# Fitting a nanobody to a muconolactone isomerase domain

The starting design is a 118-residue nanobody for which the model finds no convincing position on its target, a muconolactone isomerase domain-containing protein from a Saprospiraceae bacterium. All structures and binding outcomes here are computed predictions, and none comes from an experiment.

Target sequence: MSENGGNIRYMVEFTIPDDFTQEMAESIPAQRNKVETYFYNGKLLSYTLAADRSKLWAIFVCHSEAELINLIEKLPMTKYLDYNYNQILFHEMITKFPSFSLN

Starting nanobody: QVQLVETGGGLVQPGGSLKLSCAASGSILNFILLGWYRQAPGKQRELVATMFLGKPIKSEDSVKGRFTISRDNAKNTVYLQMNSLKPEDTAVYYCNAEGLTASYGDYWGQGTQVTVSS

Co-folded model of the target and the binder:
Amino acid sequence: MSENGGNIRYMVEFTIPDDFTQEMAESIPAQRNKVETYFYNGKLLSYTLAADRSKLWAIFVCHSEAELINLIEKLPMTKYLDYNYNQILFHEMITKFPSFSLN
Amino acid sequence: QVQLVETGGGLVQPGGSLKLSCAASGSILNFILLGWYRQAPGKQRELVATMFLGKPIKSEDSVKGRFTISRDNAKNTVYLQMNSLKPEDTAVYYCNAEGLTASYGDYWGQGTQVTVSS
């Protein structure tokens, strides 16, 4: 999962402004593509949108805080958003059955 | 996968009104961008109106003030209210939903024909 992504995990919170523009909307296809690349490369573990659409949460896996910032700033939508982050001590979640491994 | 189905098209006289509906088979709340596009014969598909994060943000200049995008989250339906219709509004109208992830990627309906003619 994180072989080339590193072993430090960060929870990132993006704040989506209420006053958004067509320019922001036009960045969505590029944003989606970059997110998919990050999933494929093991840099991103999760990507979550709040029901009221005010917040977007993401868990990144990387080698350093410097790498985290670089990954965030390469996301096409970041320039329209505010963000903050915290390093994660642990992250636990259940996987869907039946592919769950019981080792 | 989400399916989008447009309804409400038809033949209407100039100056008339139509309301298009786009019913989604899943929750439209999972999409960050909802929109209506149209394509006249021999022309490229063009944007009509979009809704970003639940708020209307753009209408094409030629339809501004005449067409209104809206949604009903409980019915998983997006609407296009079309007023003061003109012959140049004749086109196939498509619903589009776009999300931020591959799971909620780019979905299009099959379209509904709107014909404005005497």

Numbering runs sequentially along each chain, without an antibody scheme. Substitutions are always in the binder, and each variant is compared with the parent sequence, the best design so far.

## The three CDR loops

With no reliable contacts yet in any loop, what do Ile32Leu in CDR1, Phe52Arg in CDR2 and Gly105Met in CDR3 do together? Predicted affinity falls, and the parent sequence stays. The variant is also unplaced, so no contact explains the loss.

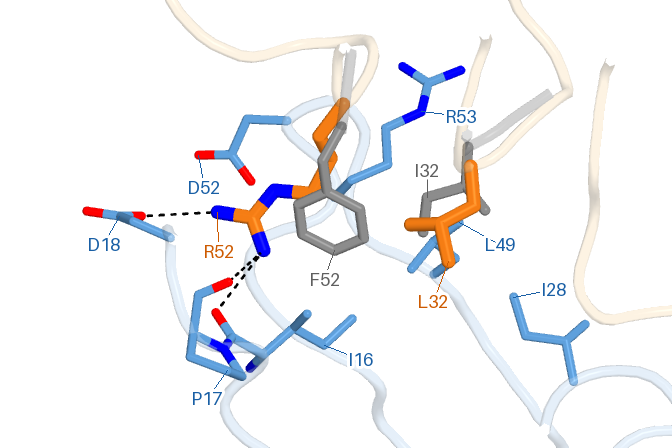
Phe52Arg and Ile32Leu near target Ile16, Ile28 and Arg53, with the old binder laid onto the new pose, old side chains gray, new ones orange and target residues blue. Throughout, dashed lines are the polar contacts of just the one model drawn; only those that persist from model to model count as bonds in the text.

CDR1's Leu29 likewise has no established partner, so how does Leu29Arg fare? Predicted affinity is about the same. The added charge brings no settled pose and is not kept.

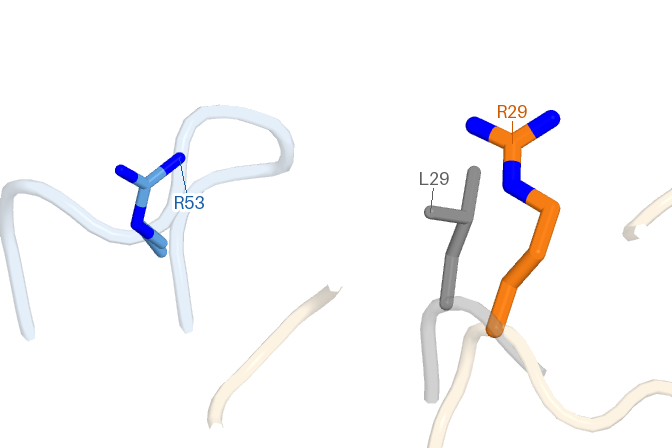
Leu29Arg with target Arg53.

What follows from Glu98Gln, which removes a charge from the still unplaced CDR3? Predicted binding is stronger, and this becomes the parent sequence. The nanobody now docks convincingly, with Gln98 brushing the target's helical Ile28, Pro29 and Arg32. A neutral amide may be easier to shield from water beside the nonpolar Ile28 and Pro29, although such light contacts explain little.

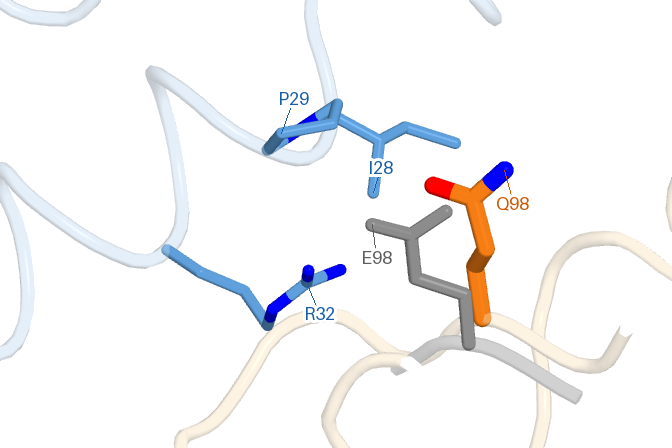
Glu98Gln with target Ile28, Pro29 and Arg32.

## CDR3 and the neighbouring loops

Binder Lys58, in CDR2, rests on target Gln22, while in CDR3 Leu100 packs against target Ile28 and Tyr47 and Asp106 grazes target Arg32. What happens with Lys58Asn, Leu100Phe and Asp106Ser? The variant is a poorer predicted binder and is dropped. Its pose becomes uncertain. A ring may fit badly in the leucine's place, but any of the three could be responsible.

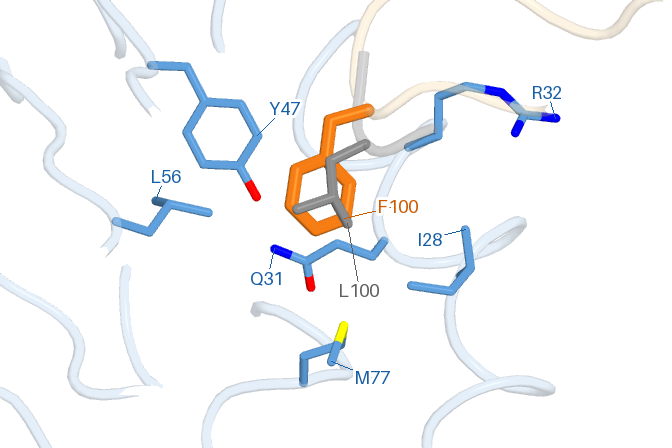
Leu100Phe with target Ile28, Tyr47 and Leu56.

Starting from the same Leu100 and Asp106 contacts, how do Leu100Tyr and Asp106Glu compare? Predicted affinity is much lower, so neither is kept. The docking is again unreliable. Since glutamate preserves the charge, the bulky, hydroxyl-bearing tyrosine is the likelier cause.

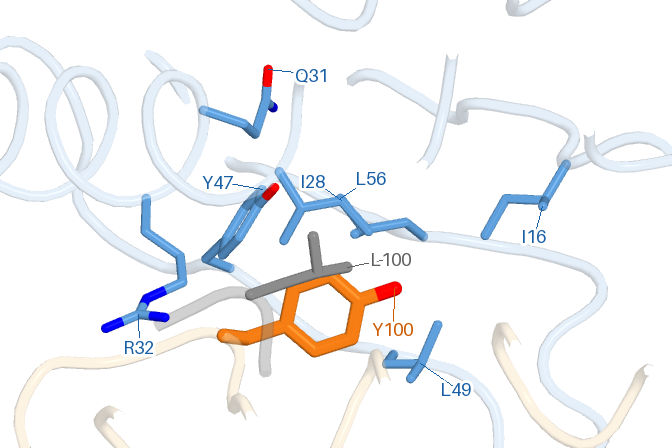
Leu100Tyr with target Ile28, Tyr47 and Leu49.

Binder Gly105 only skims target Arg32, so what does Gly105Gln do alone? Predicted binding weakens, the pose is lost and the glycine stays. CDR3 may need glycine's backbone freedom here, or may lack room for a side chain.

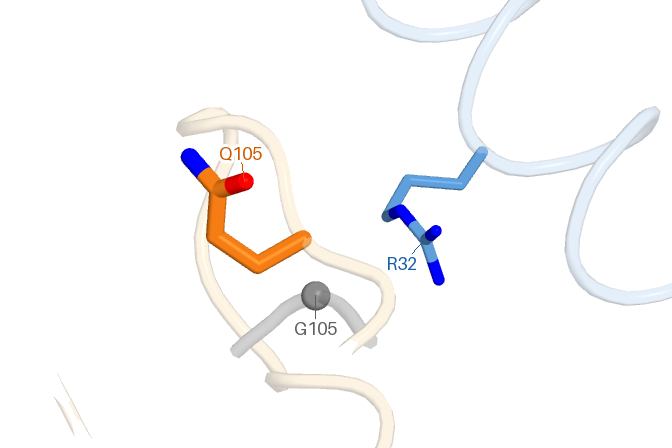
Gly105Gln with target Arg32.

Binder Ile32 lies against target Ile28, and binder Phe52 against the target's loop residues Ile16 and Phe20. What comes of Ile32Thr with Phe52Tyr? Predicted affinity drops, and the parent sequence stands. No dependable pose remains. Both substitutions bring hydroxyls to a greasy surface, which plausibly offers nothing to replace their hydrogen bonds with water.

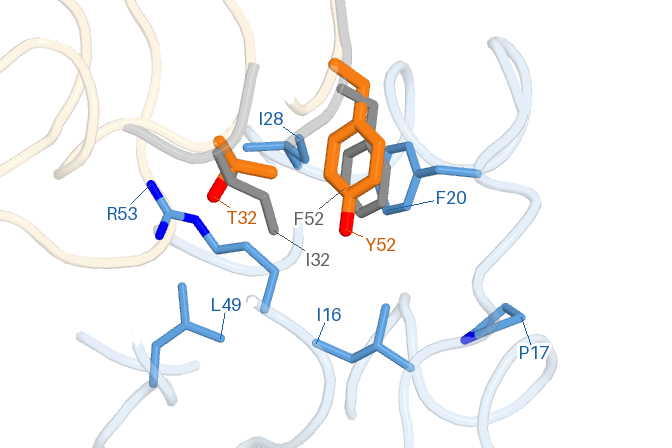
Phe52Tyr and Ile32Thr with target Ile16, Phe20 and Ile28.

CDR3's Ala102 sits against the target's helical Glu36, and Gly105 lightly meets target Arg32. What is the effect of Ala102Tyr and Gly105Tyr? This is a far poorer predicted binder and is discarded. The model cannot place it with confidence, perhaps because large rings crowd a loop that runs close to the helix.

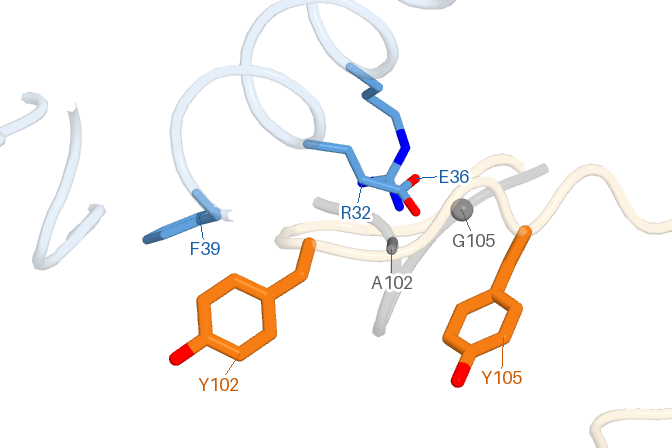
Ala102Tyr and Gly105Tyr with target Arg32, Glu36 and Phe39.

## Around the target's Phe20 and Arg53 loops

Binder Phe52 covers target Ile16 and Phe20, while Asp106 just reaches target Arg32. How does Phe52Ala with Asp106Glu turn out? Predicted affinity rises, and both are carried forward. Ala52 keeps the Phe20 contact, binder Ile32 now meets Phe20 too, and Glu106 still only grazes Arg32. The smaller side chain may let the loops settle differently, though neither substitution is isolated. Glu106 is evidently tolerated, adding to the suspicion on the earlier Tyr100.

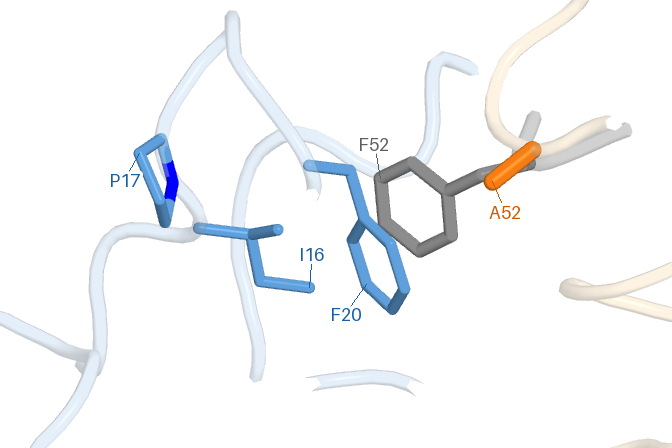
Phe52Ala with target Ile16, Pro17 and Phe20.

In CDR1, Leu29 makes a backbone hydrogen bond to target Arg53, which Phe31 touches lightly. What do Leu29Gln and Phe31Tyr do? The result is a better predicted binder and the new parent sequence. Gln29 retains the bond, and Tyr31 has no lasting target contact. The contacts do not explain the gain, though more polar side chains may suit an exposed edge.

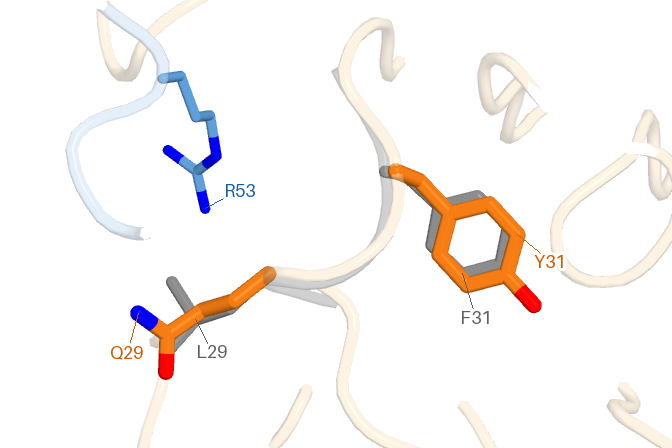
Leu29Gln and Phe31Tyr with target Arg53.

CDR1's Leu33 packs against target Ala25 and Ile28. In CDR2, Lys55 hydrogen-bonds to the backbone of target Asp18, and Ile57 leans on target Phe20. What about Leu33Phe, Lys55Arg and Ile57Leu together? Predicted affinity is lower, and the set is rejected. Phe33 and Leu57 keep the same partners. Arg55 forms a salt bridge with target Asp18, as does Glu106 with target Arg32, while binder Lys58 leaves target Gln22. Exposed salt bridges may gain little when water competes for both charges.

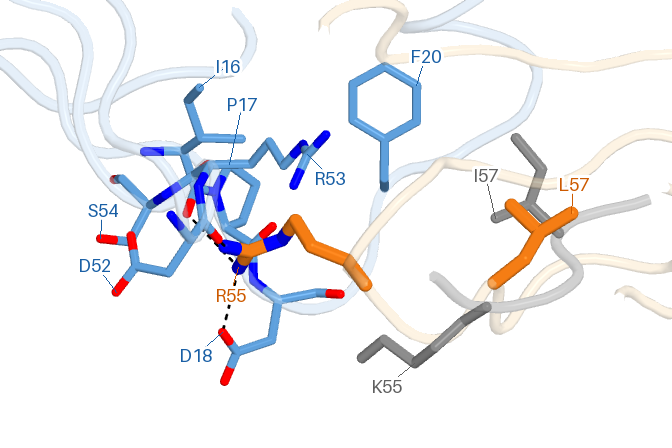
Ile57Leu and Lys55Arg with target Asp18, Phe20 and Arg53.

Binder Ala52 touches target Phe20, Lys55 bonds to the target's Asp18 backbone, and CDR3's Thr101 rests on target Tyr47. How do Ala52Phe, Lys55Arg and Thr101Ile fare? Predicted binding is much weaker, so the parent sequence is unchanged. Phe52 reaches Ile16 and Phe20, Ile101 stays on Tyr47, and Arg55 hardly meets Asp18. Binder Ile32 and Leu53 lose Phe20, and Leu100 loses Tyr47, suggesting that the combination unsettles neighbouring packing.

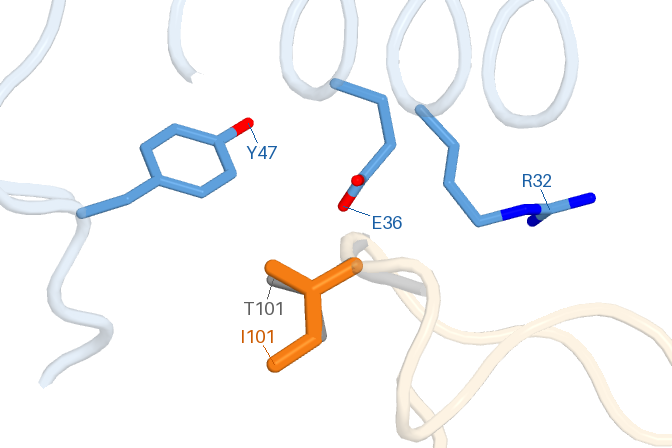
Thr101Ile with target Arg32, Glu36 and Tyr47.

What does Ile57Leu do by itself, where isoleucine contacts target Phe20? Predicted affinity is essentially unchanged, and the isoleucine remains. Leu57 also reaches target Thr21 and Gln22, but binder Thr50 loses its hydrogen bond to Gln22. The gain and loss may cancel.

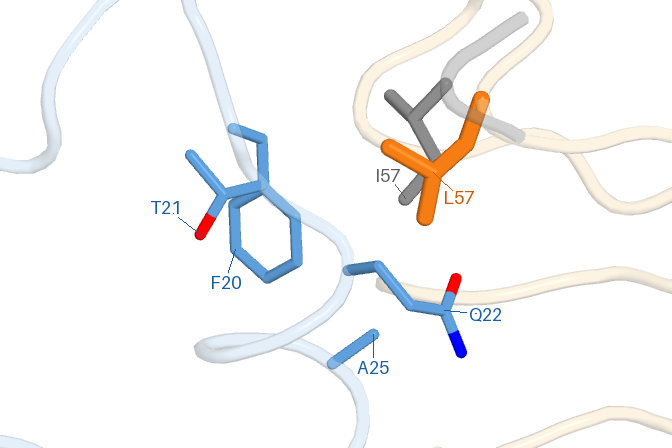
Ile57Leu with target Phe20, Thr21 and Gln22.

With binder Gln29 bonded through the backbone to target Arg53 and Ile57 on target Phe20, what follows from Gln29Ser and Ile57Val? Predicted affinity falls sharply, and both are dropped. Ser29 keeps the bond and binder Leu100 gains target Gln31, but Val57 only brushes target Phe20, Thr21 and Gln22, and Thr50 loses its bond. Valine may be too short to compensate as leucine does, though the serine could contribute.

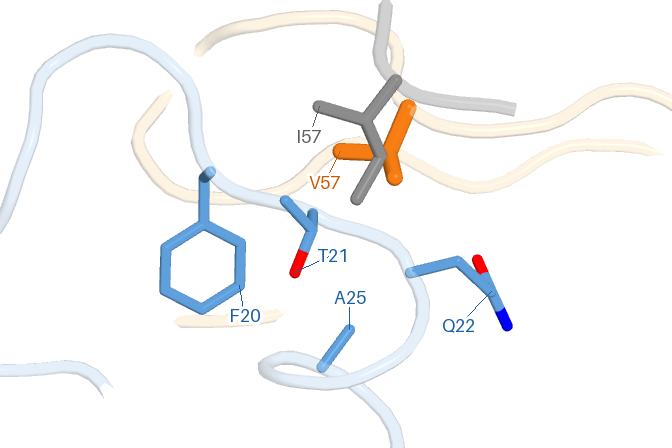
Ile57Val with target Phe20, Thr21 and Gln22.

## The target's helical face and its margins

Binder Ile32 spans target Phe20 and Ile28, and Gln98 lies lightly against target Ile28, Pro29 and Arg32. What happens with Ile32Thr and Gln98Arg? Predicted binding is far weaker, and neither is adopted. The pose no longer holds. Threonine offers less nonpolar surface, and arginine brings positive charge near target Arg32, so either could be costly.

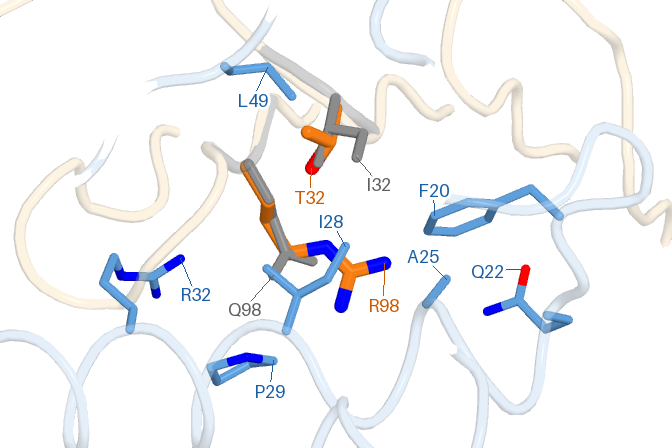
Ile32Thr and Gln98Arg with target Phe20, Ile28 and Arg32, the variant laid onto the earlier design's pose.

Binder Leu100 now nestles among target Ile28, Tyr47, Leu56 and Met77, with Gly105 skimming target Arg32. How do Leu100Ile and Gly105Ala compare? The variant is a much poorer predicted binder, lacks a trustworthy pose and is set aside. Isoleucine branches nearer the backbone and alanine restricts the loop, so these small changes may disturb a close fit.

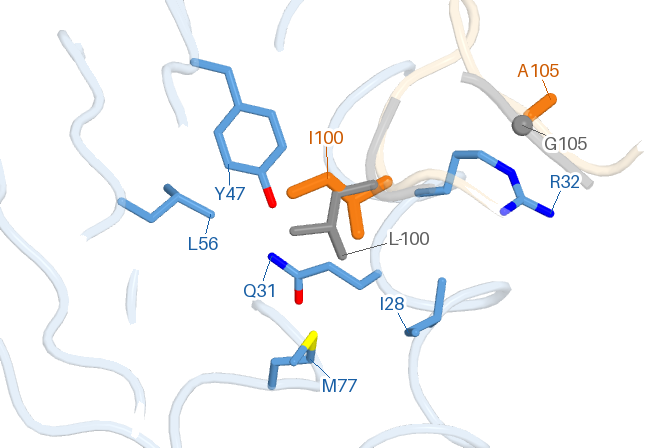
Leu100Ile and Gly105Ala with target Ile28, Arg32, Tyr47 and Leu56.

Binder Leu33 contacts target Ala25 and Ile28, while Ala52 and Ile57 both contact target Phe20. What do Leu33Phe, Ala52Phe and Ile57Leu do together? Predicted affinity is higher, and all three enter the parent sequence. Phe33 keeps its partners, Leu57 adds target Gln22, and Phe52 now lies across target Phe20, Met24, Ala25 and Ile28.

Elsewhere, binder Leu53, Lys55 and Leu100 gain target Ile16, Phe20 and Gln31 respectively, while binder Ile32, Lys58 and Leu100 lose Phe20, Gln22 and Ile28. The three may pack cooperatively, with the Phe52 ring turned toward the helix. Each has appeared in a variant with weaker predicted binding, but always beside Lys55Arg, which makes that substitution suspect.

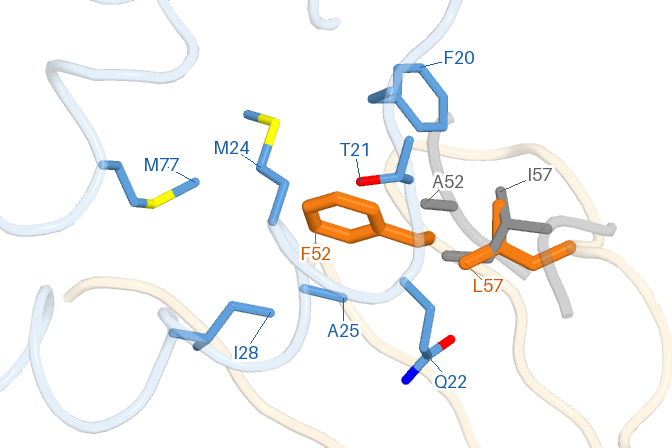
Ala52Phe and Ile57Leu with target Phe20, Met24, Ala25 and Ile28.

CDR2's Gly54 is in faint contact with target Arg53, so what does Gly54Leu do? Predicted affinity falls steeply, and the glycine is retained. Leu54 packs against target Asp52, and binder Leu47 against target Gln22, but binder Thr50 loses its hydrogen bond and Leu53 loses target Ile16. The loop probably needs glycine's flexibility or small size to hold its position.

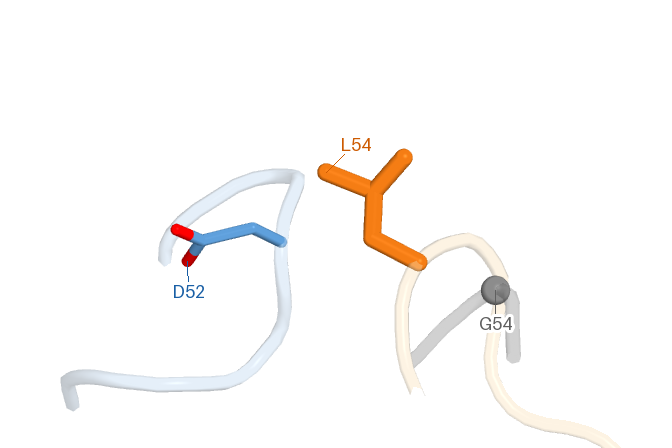
Gly54Leu with target Asp52, the old binder laid onto the new pose.

## The whole interface

The best design is the one made with Leu33Phe, Ala52Phe and Ile57Leu, a far better predicted binder than the start, with a confidently modelled interface. It also carries Leu29Gln, Phe31Tyr, Glu98Gln and Asp106Glu, and position 52 is back to its original phenylalanine.

Final nanobody: QVQLVETGGGLVQPGGSLKLSCAASGSIQNYIFLGWYRQAPGKQRELVATMFLGKPLKSEDSVKGRFTISRDNAKNTVYLQMNSLKPEDTAVYYCNAQGLTASYGEYWGQGTQVTVSS

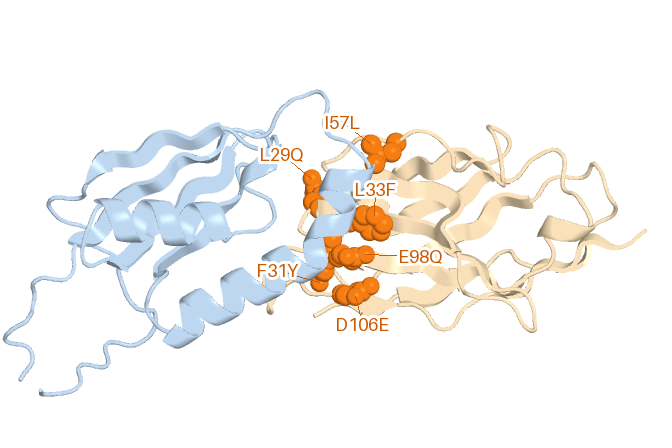
The final complex, with the target pale blue, the binder pale orange and side chains that differ from the start as orange spheres.

The predictions favor nonpolar cover for the target's Ile16, Phe20, Met24, Ala25 and Ile28, supplied by binder Ile32, Phe33, Phe52, Leu53 and Leu57, with the best size at 52 depending on its neighbours. In CDR3 they favor neutral Gln98, leucine at 100 against target Gln31, Tyr47 and Leu56, and Thr101 on Tyr47.

Hydrogen bonds complete the modelled fit: binder Thr50 to target Gln22, and backbone bonds from binder Gln29, Gly99 and Ala102 to target Arg53, Arg32 and Glu36 respectively. The binder's framework Arg71 remains near target Arg53, an untested possible repulsion.

The clearest things to avoid are replacing Gly54 or Gly105 and putting a charge at 98. Variants with several substitutions also argue, less firmly, against hydroxyls at 32 or 52, arginine at 55, valine at 57, anything tried in place of Leu100, and bulk at 102.